# Nanobody edits against a DUF1850 domain-containing protein

The target is a DUF1850 domain-containing protein from Pseudomonadota: MPLCILAAGKTTVLAAAAFTLSWTHSVEKTRWEEDWRVTPAGLELAAARVEGTGAGMEIPDGAVLKDGMWTYHPALPPQEALRLASSGATVGGWMLCADGNCLTIGAEPAEPVEIRGCED

The starting nanobody, numbered sequentially along its chain, is: EVQLVESGGGLVKPGGSLRLSCAASGFTFSSYSMAWFRQAPGKEREFVSAISHSGILYYADSVKGRFTISRDNAKNSLYLQMNSLRAEDTAVYYCAAIDGPYWYKIFTTADVWGQGTLVTVSS

Co-folded model of the target and the binder:
């Protein structure tokens, strides 16, 4: 099932069953990453990672520190689509990488970016 | 001290619009996922909409296409624009927040709750 990304009135189609969504938190300057799978049931969150900066951050139970990042597995139900707010709140936007292809999305104020599995 | 204060509730006719605001203080607003919940008389509190700390938007099926959630991190504020209001939207609306790594729990619970603002949709 292809991955469809609707941004700024344009649809990008990637032939991928998985993608990584990453960004930098503007206030704390920490890196965040999420691994997603494209399935018939929707978009499934496989793993989440947050840069380990030490004291002051509340880390989920069972998270494992690996290569400077805490990895954990949220119990999120499958999502029909992701809608990313493109209000400028996420400095530098989001990087979506799938099968070696990376896009920067949501870097400028615009309508929300939509990410979903597409049938065609 | 962590606080969420809702405002903007009121009486509105069916088909009308209303904009709710939630002012946040006492925490790093941009690190929290934010949500609106509502509770009608005699019913359980139910999820309405959320915006994650990363900017991912969520809507309950009953409000999708009619309500728009947004946040302004510079003003530490959360908003809910409610259009095409119906009698079944009558409820006390609550602002809610949950810490960044726990964002995935925002559909059912939160760490911080506001006191609520009443929305009445009636002729």
């Amino acid at each position: 099932m292809p991955l469809c990304i609707l941004a700024a009135g344009k649809t990008t189609v990637l032939a991928a069953a998985a993608f990584t969504l990453s960004w930098t938190h503007s206030v704390e300057k920490t890196r965040w990453e999420e691994d997603w799978r494209v399935t018939p049931a929707g978009l499934e969150l496989a793993a989440a990672r947050v840069e380990g900066t030490g004291a002051g951050m509340e880390i989920p139970d069972g998270a494992v520190l690996k290569d400077g990042m805490w990895t954990y597995h949220p119990a999120l139900p499958p999502q029909e689509a992701l809608r990313l707010a493109s209000s400028g709140a996420t400095v530098g936007g989001w990087m979506l990488c799938a099968d070696g292809n990376c896009l920067t999305i949501g870097a400028e104020p615009a309508e929300p970016v939509e990410i979903r599995g597409c049938e065609d | 001290e962590v606080q969420l204060v809702e405002s903007g509730g009121g009486l509105v006719k069916p088909g009308g619009s209303l904009r709710l605001s939630c002012a946040a203080s006492g925490f790093t607003f941009s690190s929290y996922s934010m949500a609106w919940f509502r509770q009608a008389p005699g019913k359980e509190r139910e999820f309405v909409s959320a915006i994650s700390h990363s900017g991912i938007l969520y809507y309950a099926d009953s409000v999708k296409g009619r309500f728009t959630i947004s946040r302004d991190n510079a003003k530490n504020s959360l908003y809910l624009q409610m259009n095409s209001l119906r009698a079944e939207d009558t409820a006390v609306y609550y602002c809610a927040a949950i810490d960044g790594p726990y964002w995935y729990k925002i559909f059912t619970t939160a760490d911080v709750w506001g006191q609520g603002t009443l929305v009445t949709v009636s002729s």

All structures and binding changes described here are computed predictions, not measurements.

## The CDR2 and CDR3 loops

The first variant, G55R+Y104F, puts arginine in place of the binder's Gly55 in CDR2 and removes the hydroxyl from Tyr104 in CDR3. Neither original residue has assignable contacts, because the starting design cannot be placed reliably on the target. The variant shows reduced predicted binding. Its placement is also uncertain, so the structure offers no explanation. The starting design remains the template, the best design so far and the one that receives the next edits.

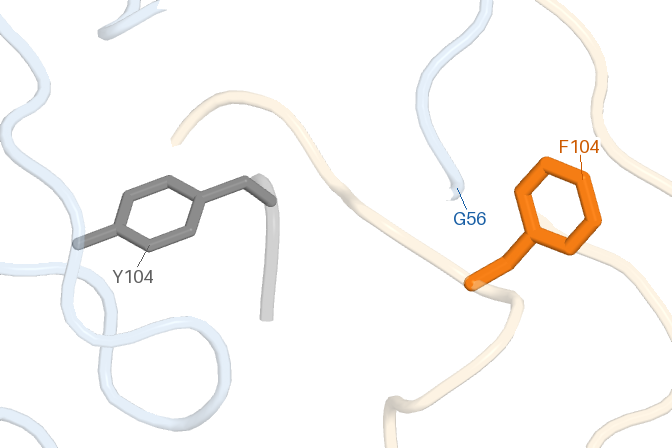
Y104F near target Gly56, with the old binder laid onto the new pose, the old side chain in gray, the new one in orange and the target in blue. Only one of the repeated predictions is pictured each time, with dashes for its possible hydrogen bonds; some don't hold up in repeat predictions, and the text doesn't count them.

H53F+P101A replaces a CDR2 histidine and a CDR3 proline, again with no known partners. For this binder, the pair is predicted to help binding greatly, and a well-defined complex emerges. Binder Phe53 lies against target Trp23, His25, Trp32 and Met57, while binder Ala101 meets target Pro60 and forms a hydrogen bond from its backbone to target Tyr72. Phenylalanine plausibly suits this largely aromatic patch, and removing proline may free the CDR3 backbone, but the two contributions cannot be separated. Both edits enter the template.

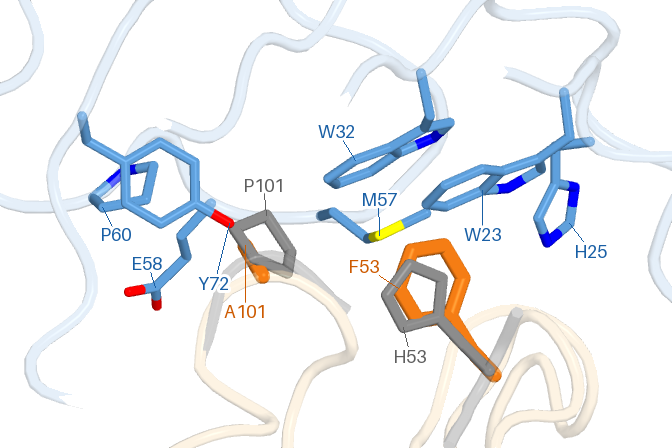
H53F+P101A with target Trp23, His25, Trp32, Met57, Pro60 and Tyr72.

## CDR2 beside target Trp23 and Gln79

S54A removes the hydroxyl from binder Ser54, which rests against target Trp23. In the prediction, the edit appears to be neutral. Alanine keeps the same contact, suggesting that the hydroxyl adds little here. The template retains serine.

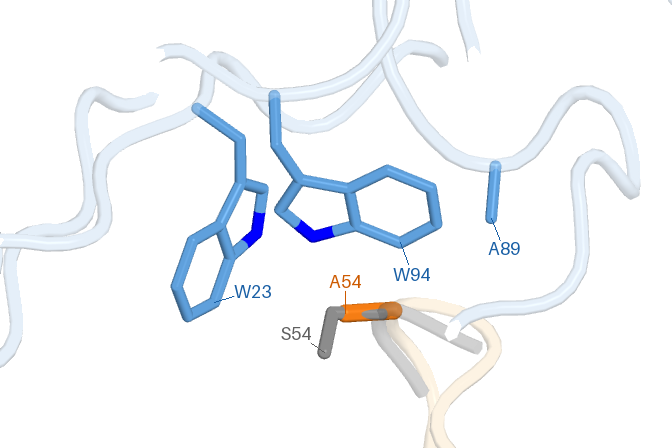
S54A with target Trp23, Ala89 and Trp94.

Y58L exchanges binder Tyr58, which lies against target Gln79, for a smaller aliphatic residue. The predicted effect on binding is favorable. Leu58 only grazes Gln79, but contacts appear in CDR3, between binder Tyr104 and target Ala75 and between binder Phe107 and target Pro77. The benefit may therefore be indirect, with the loss of a bulky ring letting the neighboring loop settle closer. Leu58 is carried forward.

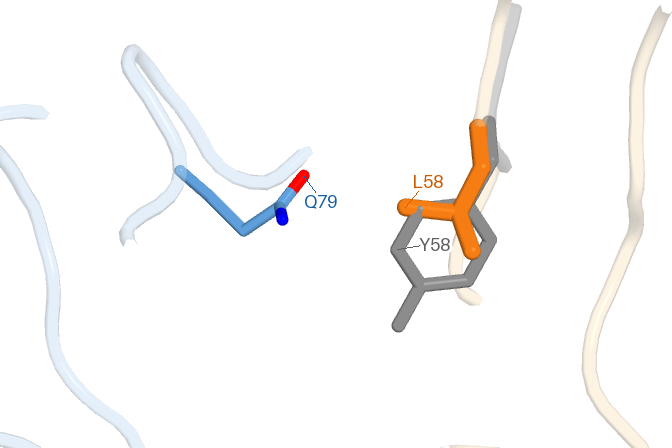
Y58L beside target Gln79.

S54G strips away the binder's serine side chain that touches target Trp23. This variant shows weaker modelled binding than the template and is set aside. The Gly54 backbone forms a hydrogen bond to target Trp94, but the Trp23 contact disappears, as does that between binder Tyr104 and target Ala75. Lost packing and a more flexible backbone probably outweigh the new bond.

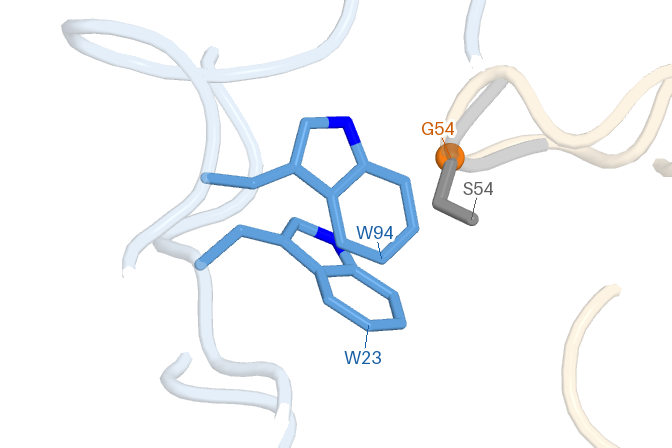
S54G with target Trp23 and Trp94.

S54H instead puts an imidazole ring where binder Ser54 meets target Trp23. For this binder, the edit is computed to be binding-neutral. His54 keeps that contact, touches and hydrogen-bonds to target Glu34, and bonds through its backbone to target Trp94. Elsewhere, binder Ser31 loses a hydrogen bond to target Glu28. The new polar contacts may only repay that loss and the cost of displacing water. Serine stays in the template.

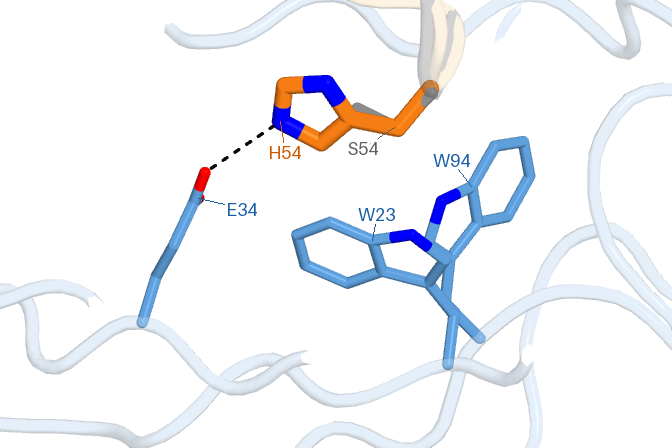
S54H with target Trp23, Glu34 and Trp94.

## The CDR3 side chains and the CDR2 backbone

S54A+Y102D pairs the alanine edit beside target Trp23 with a replacement for binder Tyr102, which touches target Pro60 and hydrogen-bonds to the backbone of target Asp61. In the prediction, the combination appears to boost binding, and it becomes the template.

Ala54 still meets Trp23, while Asp102 lies against target Pro60, Tyr72 and Pro74. Binder Ile56 now reaches target Trp23, binder Tyr59 reaches target Arg83, and binder Ala101 makes a backbone-to-backbone hydrogen bond with target Glu58. In exchange, binder Phe53 leaves Trp23, and binder Ser31 draws away from target Glu28 and Met57. Because S54A alone is neutral on an earlier template, the shorter side chain at 102 is the likelier cause of this resettling, though Y102D is not tested by itself.

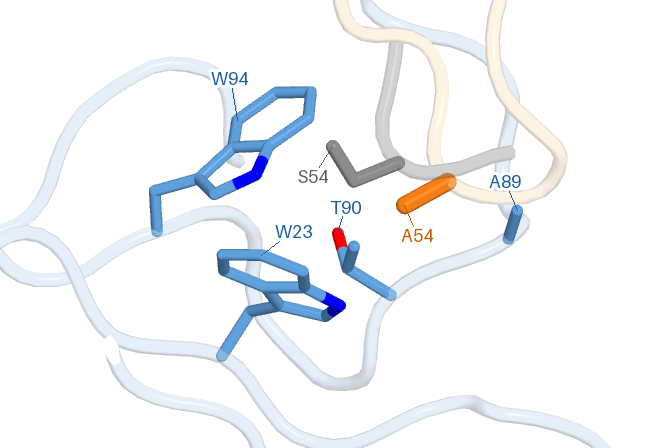
The S54A edit with target Trp23, Ala89, Thr90 and Trp94.

Y104F, now on its own, removes the hydroxyl from binder Tyr104. This tyrosine hydrogen-bonds to target Glu34 and nestles among that residue, Leu45, Pro74 and Leu76. The modelled effect is unfavorable, so tyrosine stays. Phe104 keeps Pro74 and Leu76 but loses Glu34 and Leu45, and binder Ile56, Tyr59 and Asp102 also give up contacts. The hydroxyl likely anchors the ring at a site that combines a carboxylate with nonpolar surface.

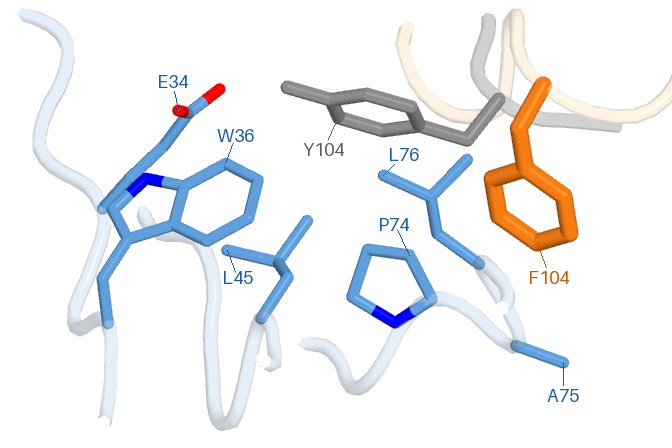
Y104F with target Glu34, Trp36, Leu45, Pro74 and Leu76.

A54T introduces a beta-branched side chain at binder Ala54, next to target Trp23. The variant shows reduced predicted binding and is not kept. Thr54 nevertheless touches target Trp23, Thr90 and Trp94, and its backbone hydrogen-bonds to target Ser87. These contacts do not explain the decline, although branching so close to the backbone may strain the loop.

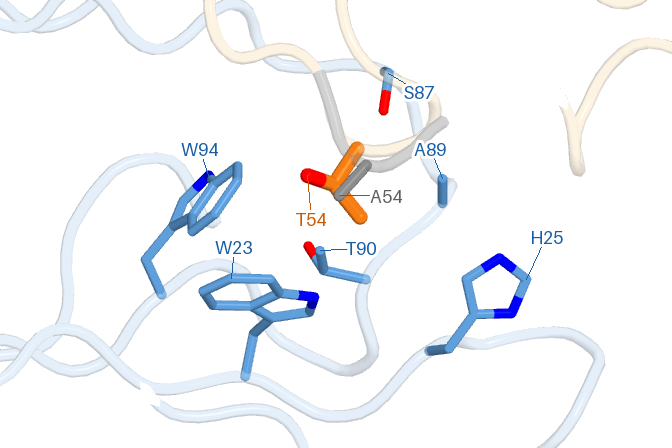
A54T with target Trp23, Ser87, Thr90 and Trp94.

G55V adds a side chain to binder Gly55, whose backbone hydrogen-bonds to that of target Ala85. For this binder, the edit is predicted to hinder binding severely. Val55 keeps the bond and adds packing against Ala85, so no lost contact accounts for the result. Glycine permits close approaches and backbone angles that are costly for other residues, and this position may need either. The template keeps Gly55.

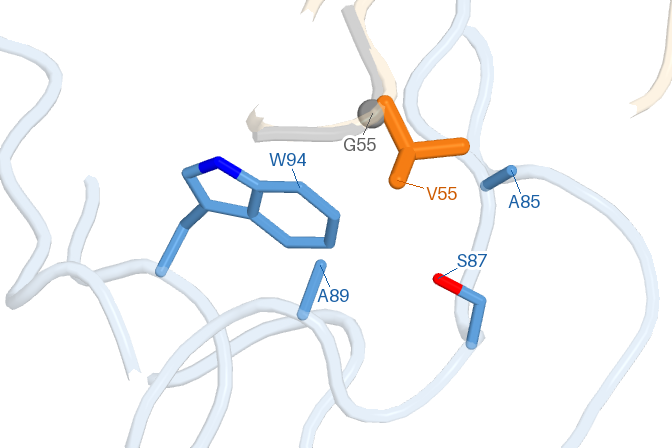
G55V with target Ala85, Ser87, Ala89 and Trp94.

L57M+Y104G changes both loops. Binder Leu57 pairs its backbone with that of target Arg83 and touches Arg83, Ala85 and Pro112, while binder Tyr104 occupies its site beside target Glu34. In the prediction, the pair appears to compromise binding greatly, and neither edit is kept. Met57 preserves the leucine's contacts, whereas Gly104 loses the Glu34 bond and scarcely reaches target Pro74, Ala75 and Leu76. Binder Asp99 also comes near the like-charged target Glu58. Emptying the tyrosine site is the probable cause, in line with Y104F, but a cost from methionine cannot be excluded.

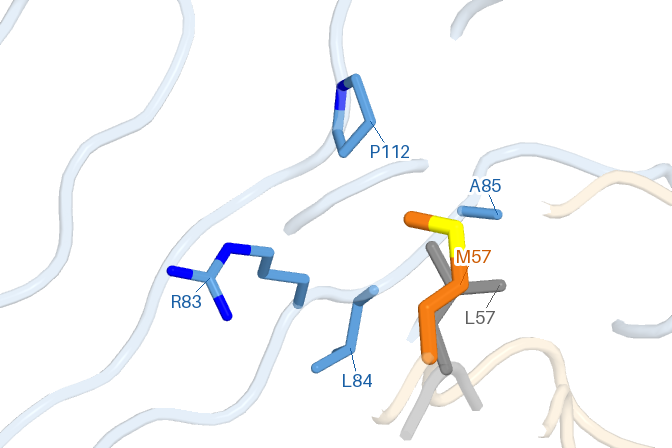
The L57M edit with target Arg83, Leu84, Ala85 and Pro112.

D102K reverses the charge of binder Asp102, which sits against target Pro60, Tyr72 and Pro74. The computed effect on binding is unfavorable. Lys102 forms a salt bridge with target Glu58 but abandons the aspartate's contacts, and binder Ile56, Tyr59 and Ala101 lose packing as well. The charge pair seems to be worth less than the close fit of a short side chain, and Asp102 remains.

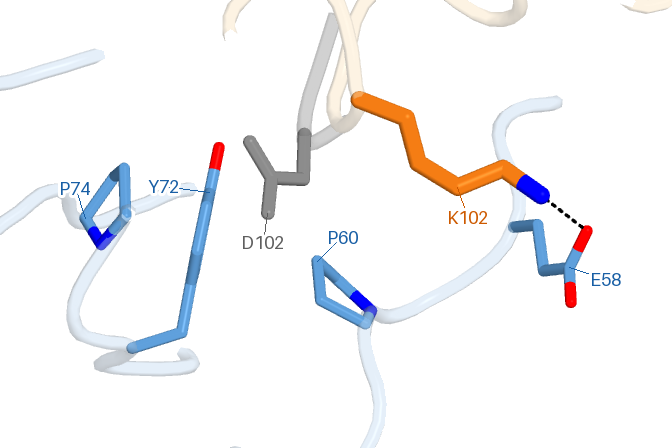
D102K with target Glu58, Pro60, Tyr72 and Pro74.

## The edges of the interface and the tryptophan patch

S31R+L58T alters two lightly engaged binder residues: Ser31 brushes target Glu28 and Met57, and Leu58 brushes target Leu76 and Gln79. The variant shows weaker predicted binding, leaving the template unchanged. Arg31 lies against target Gly56 and Met57 and hydrogen-bonds to the Gly56 backbone, while Thr58 hardly meets Gln79. Elsewhere, binder Lys64 approaches the similarly positive target Arg83, and binder Ile56 and Tyr104 lose packing against target Trp23 and Glu34, respectively. A gain at the edge may thus disturb the center, though neither edit can be singled out.

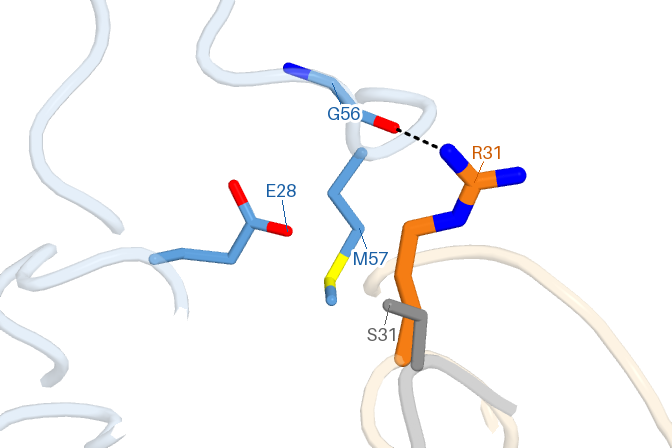
The S31R edit with target Glu28, Gly56 and Met57.

A54H+G100A enlarges binder Ala54, beside target Trp23, and binder Gly100, which skims target Met57 and Glu58. For this binder, the pair is expected to hinder binding, and it is not adopted. His54 again hydrogen-bonds to target Glu34 and Trp94. Ala100 meets target Trp32 as binder Ala101 loses it, and binder Phe53 trades target Met57 for Trp23, which binder Ile56 no longer touches. The earlier neutrality of histidine hints that the added methyl at 100 shifts CDR3, but the template has since changed, so the attribution is uncertain.

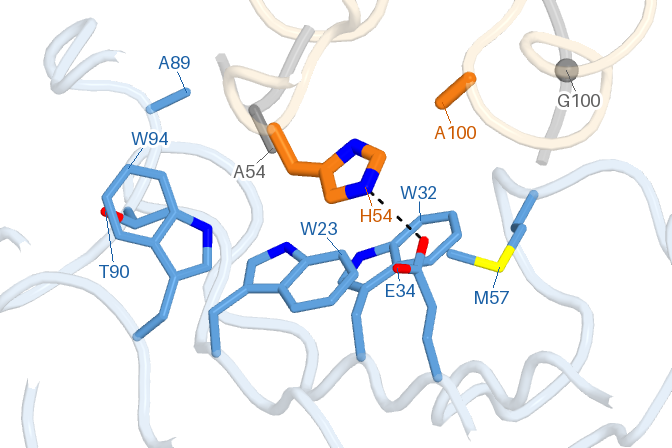
A54H+G100A with target Trp23, Trp32, Glu34, Met57 and Trp94.

S30L+G55N replaces binder Ser30, in marginal contact with target His25, and binder Gly55, the backbone partner of target Ala85. In the prediction, these edits appear to compromise binding sharply, and both are dropped. Leu30 reaches target Val27. Asn55 keeps the backbone pairing, touches target Ala85 and Ala89, and adds hydrogen bonds to target Ala85 and Ser87. Such gains leave the decline unexplained. A need for glycine at 55 would fit both this variant and G55V, although Leu30 may contribute.

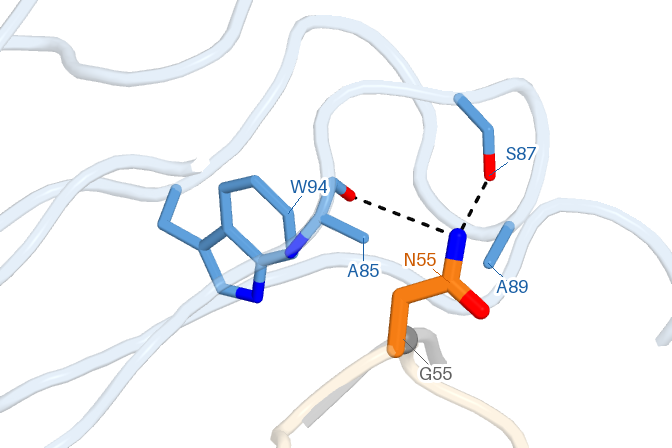
The G55N edit with target Ala85, Ser87, Ala89 and Trp94.

F107I swaps the ring of binder Phe107, which rests on target Leu76 and Pro77, for a branched aliphatic chain. The predicted effect is favorable, and Ile107 joins the template. Its partners are the same, so the contacts alone give no reason for the gain. The more compact isoleucine may simply fit this nonpolar stretch of loop more comfortably.

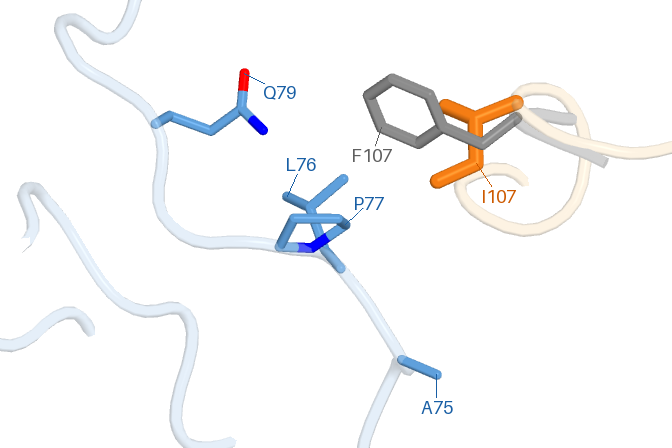
F107I with target Ala75, Leu76, Pro77 and Gln79.

A54N places an amide at binder Ala54, which in this template touches target Trp23 and Trp94. The variant shows greatly reduced predicted binding and is discarded. Asn54 keeps Trp23 but exchanges packing against Trp94 for a backbone hydrogen bond. Binder Phe53 and Asn73 gain hydrogen bonds to target Ser87, while binder Ile56 and Tyr59 lose packing and binder Ala101 loses its backbone bond to target Glu58. Size or polarity alone is an unlikely cause, given the neutral S54H variant. Asparagine may instead draw the loop into a less suitable arrangement.

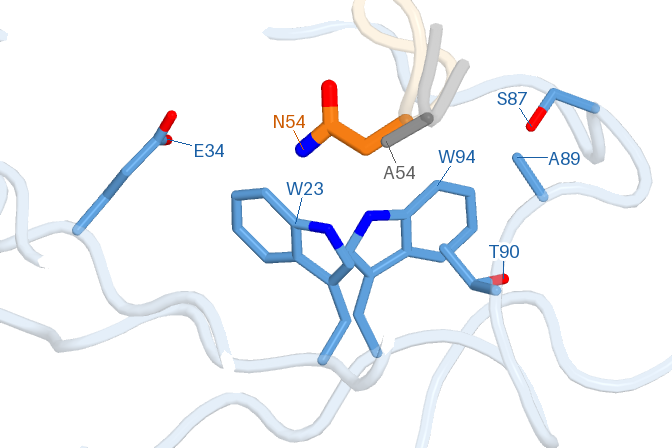
A54N with target Trp23, Glu34, Ser87 and Trp94.

## The interface as a whole

The best design carries H53F+S54A+Y58L+P101A+Y102D+F107I. It has a confidently modelled interface and is predicted to bind far better than the starting nanobody.

Its sequence is: EVQLVESGGGLVKPGGSLRLSCAASGFTFSSYSMAWFRQAPGKEREFVSAISFAGILLYADSVKGRFTISRDNAKNSLYLQMNSLRAEDTAVYYCAAIDGADWYKIITTADVWGQGTLVTVSS

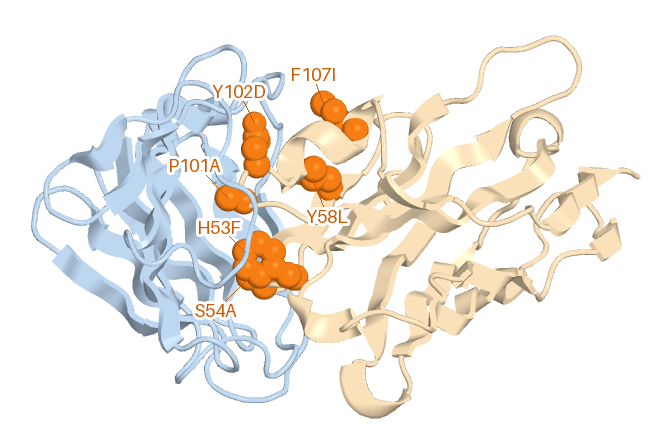
The whole final complex, with the target in pale blue, the binder in pale orange and the side chains that differ from the start as orange spheres.

In the binder's CDR2, the predictions favor nonpolar packing alongside backbone pairing. Phe53 covers target His25, Trp32 and Met57, while Ala54 and Ile56 meet target Trp23 and Trp94. Binder Gly55 and Leu57 hydrogen-bond to the backbone of the target strand at Ala85 and Arg83. Nearby, binder Tyr59 rests against target Arg83, and the binder's framework Lys64 forms a salt bridge with target Glu80, although neither is tested by an edit. At binder position 58, leucine is preferred to tyrosine.

In CDR3, they favor compact residues around a well-placed tyrosine. Binder Ala101 fits against target Trp32 and Tyr72, binder Asp102 against target Pro60, Tyr72 and Pro74, and binder Ile107 against target Leu76 and Pro77. Binder Tyr104 supplies both a ring for packing and a hydroxyl for target Glu34.

The predictions argue against replacing the binder's Gly55 or Tyr104, against lysine at 102, and against glycine, threonine or especially asparagine at 54. Several disfavored variants add hydrogen bonds or a salt bridge, so new polar contacts appear to matter less for this target than preserving the close fit of the two loops.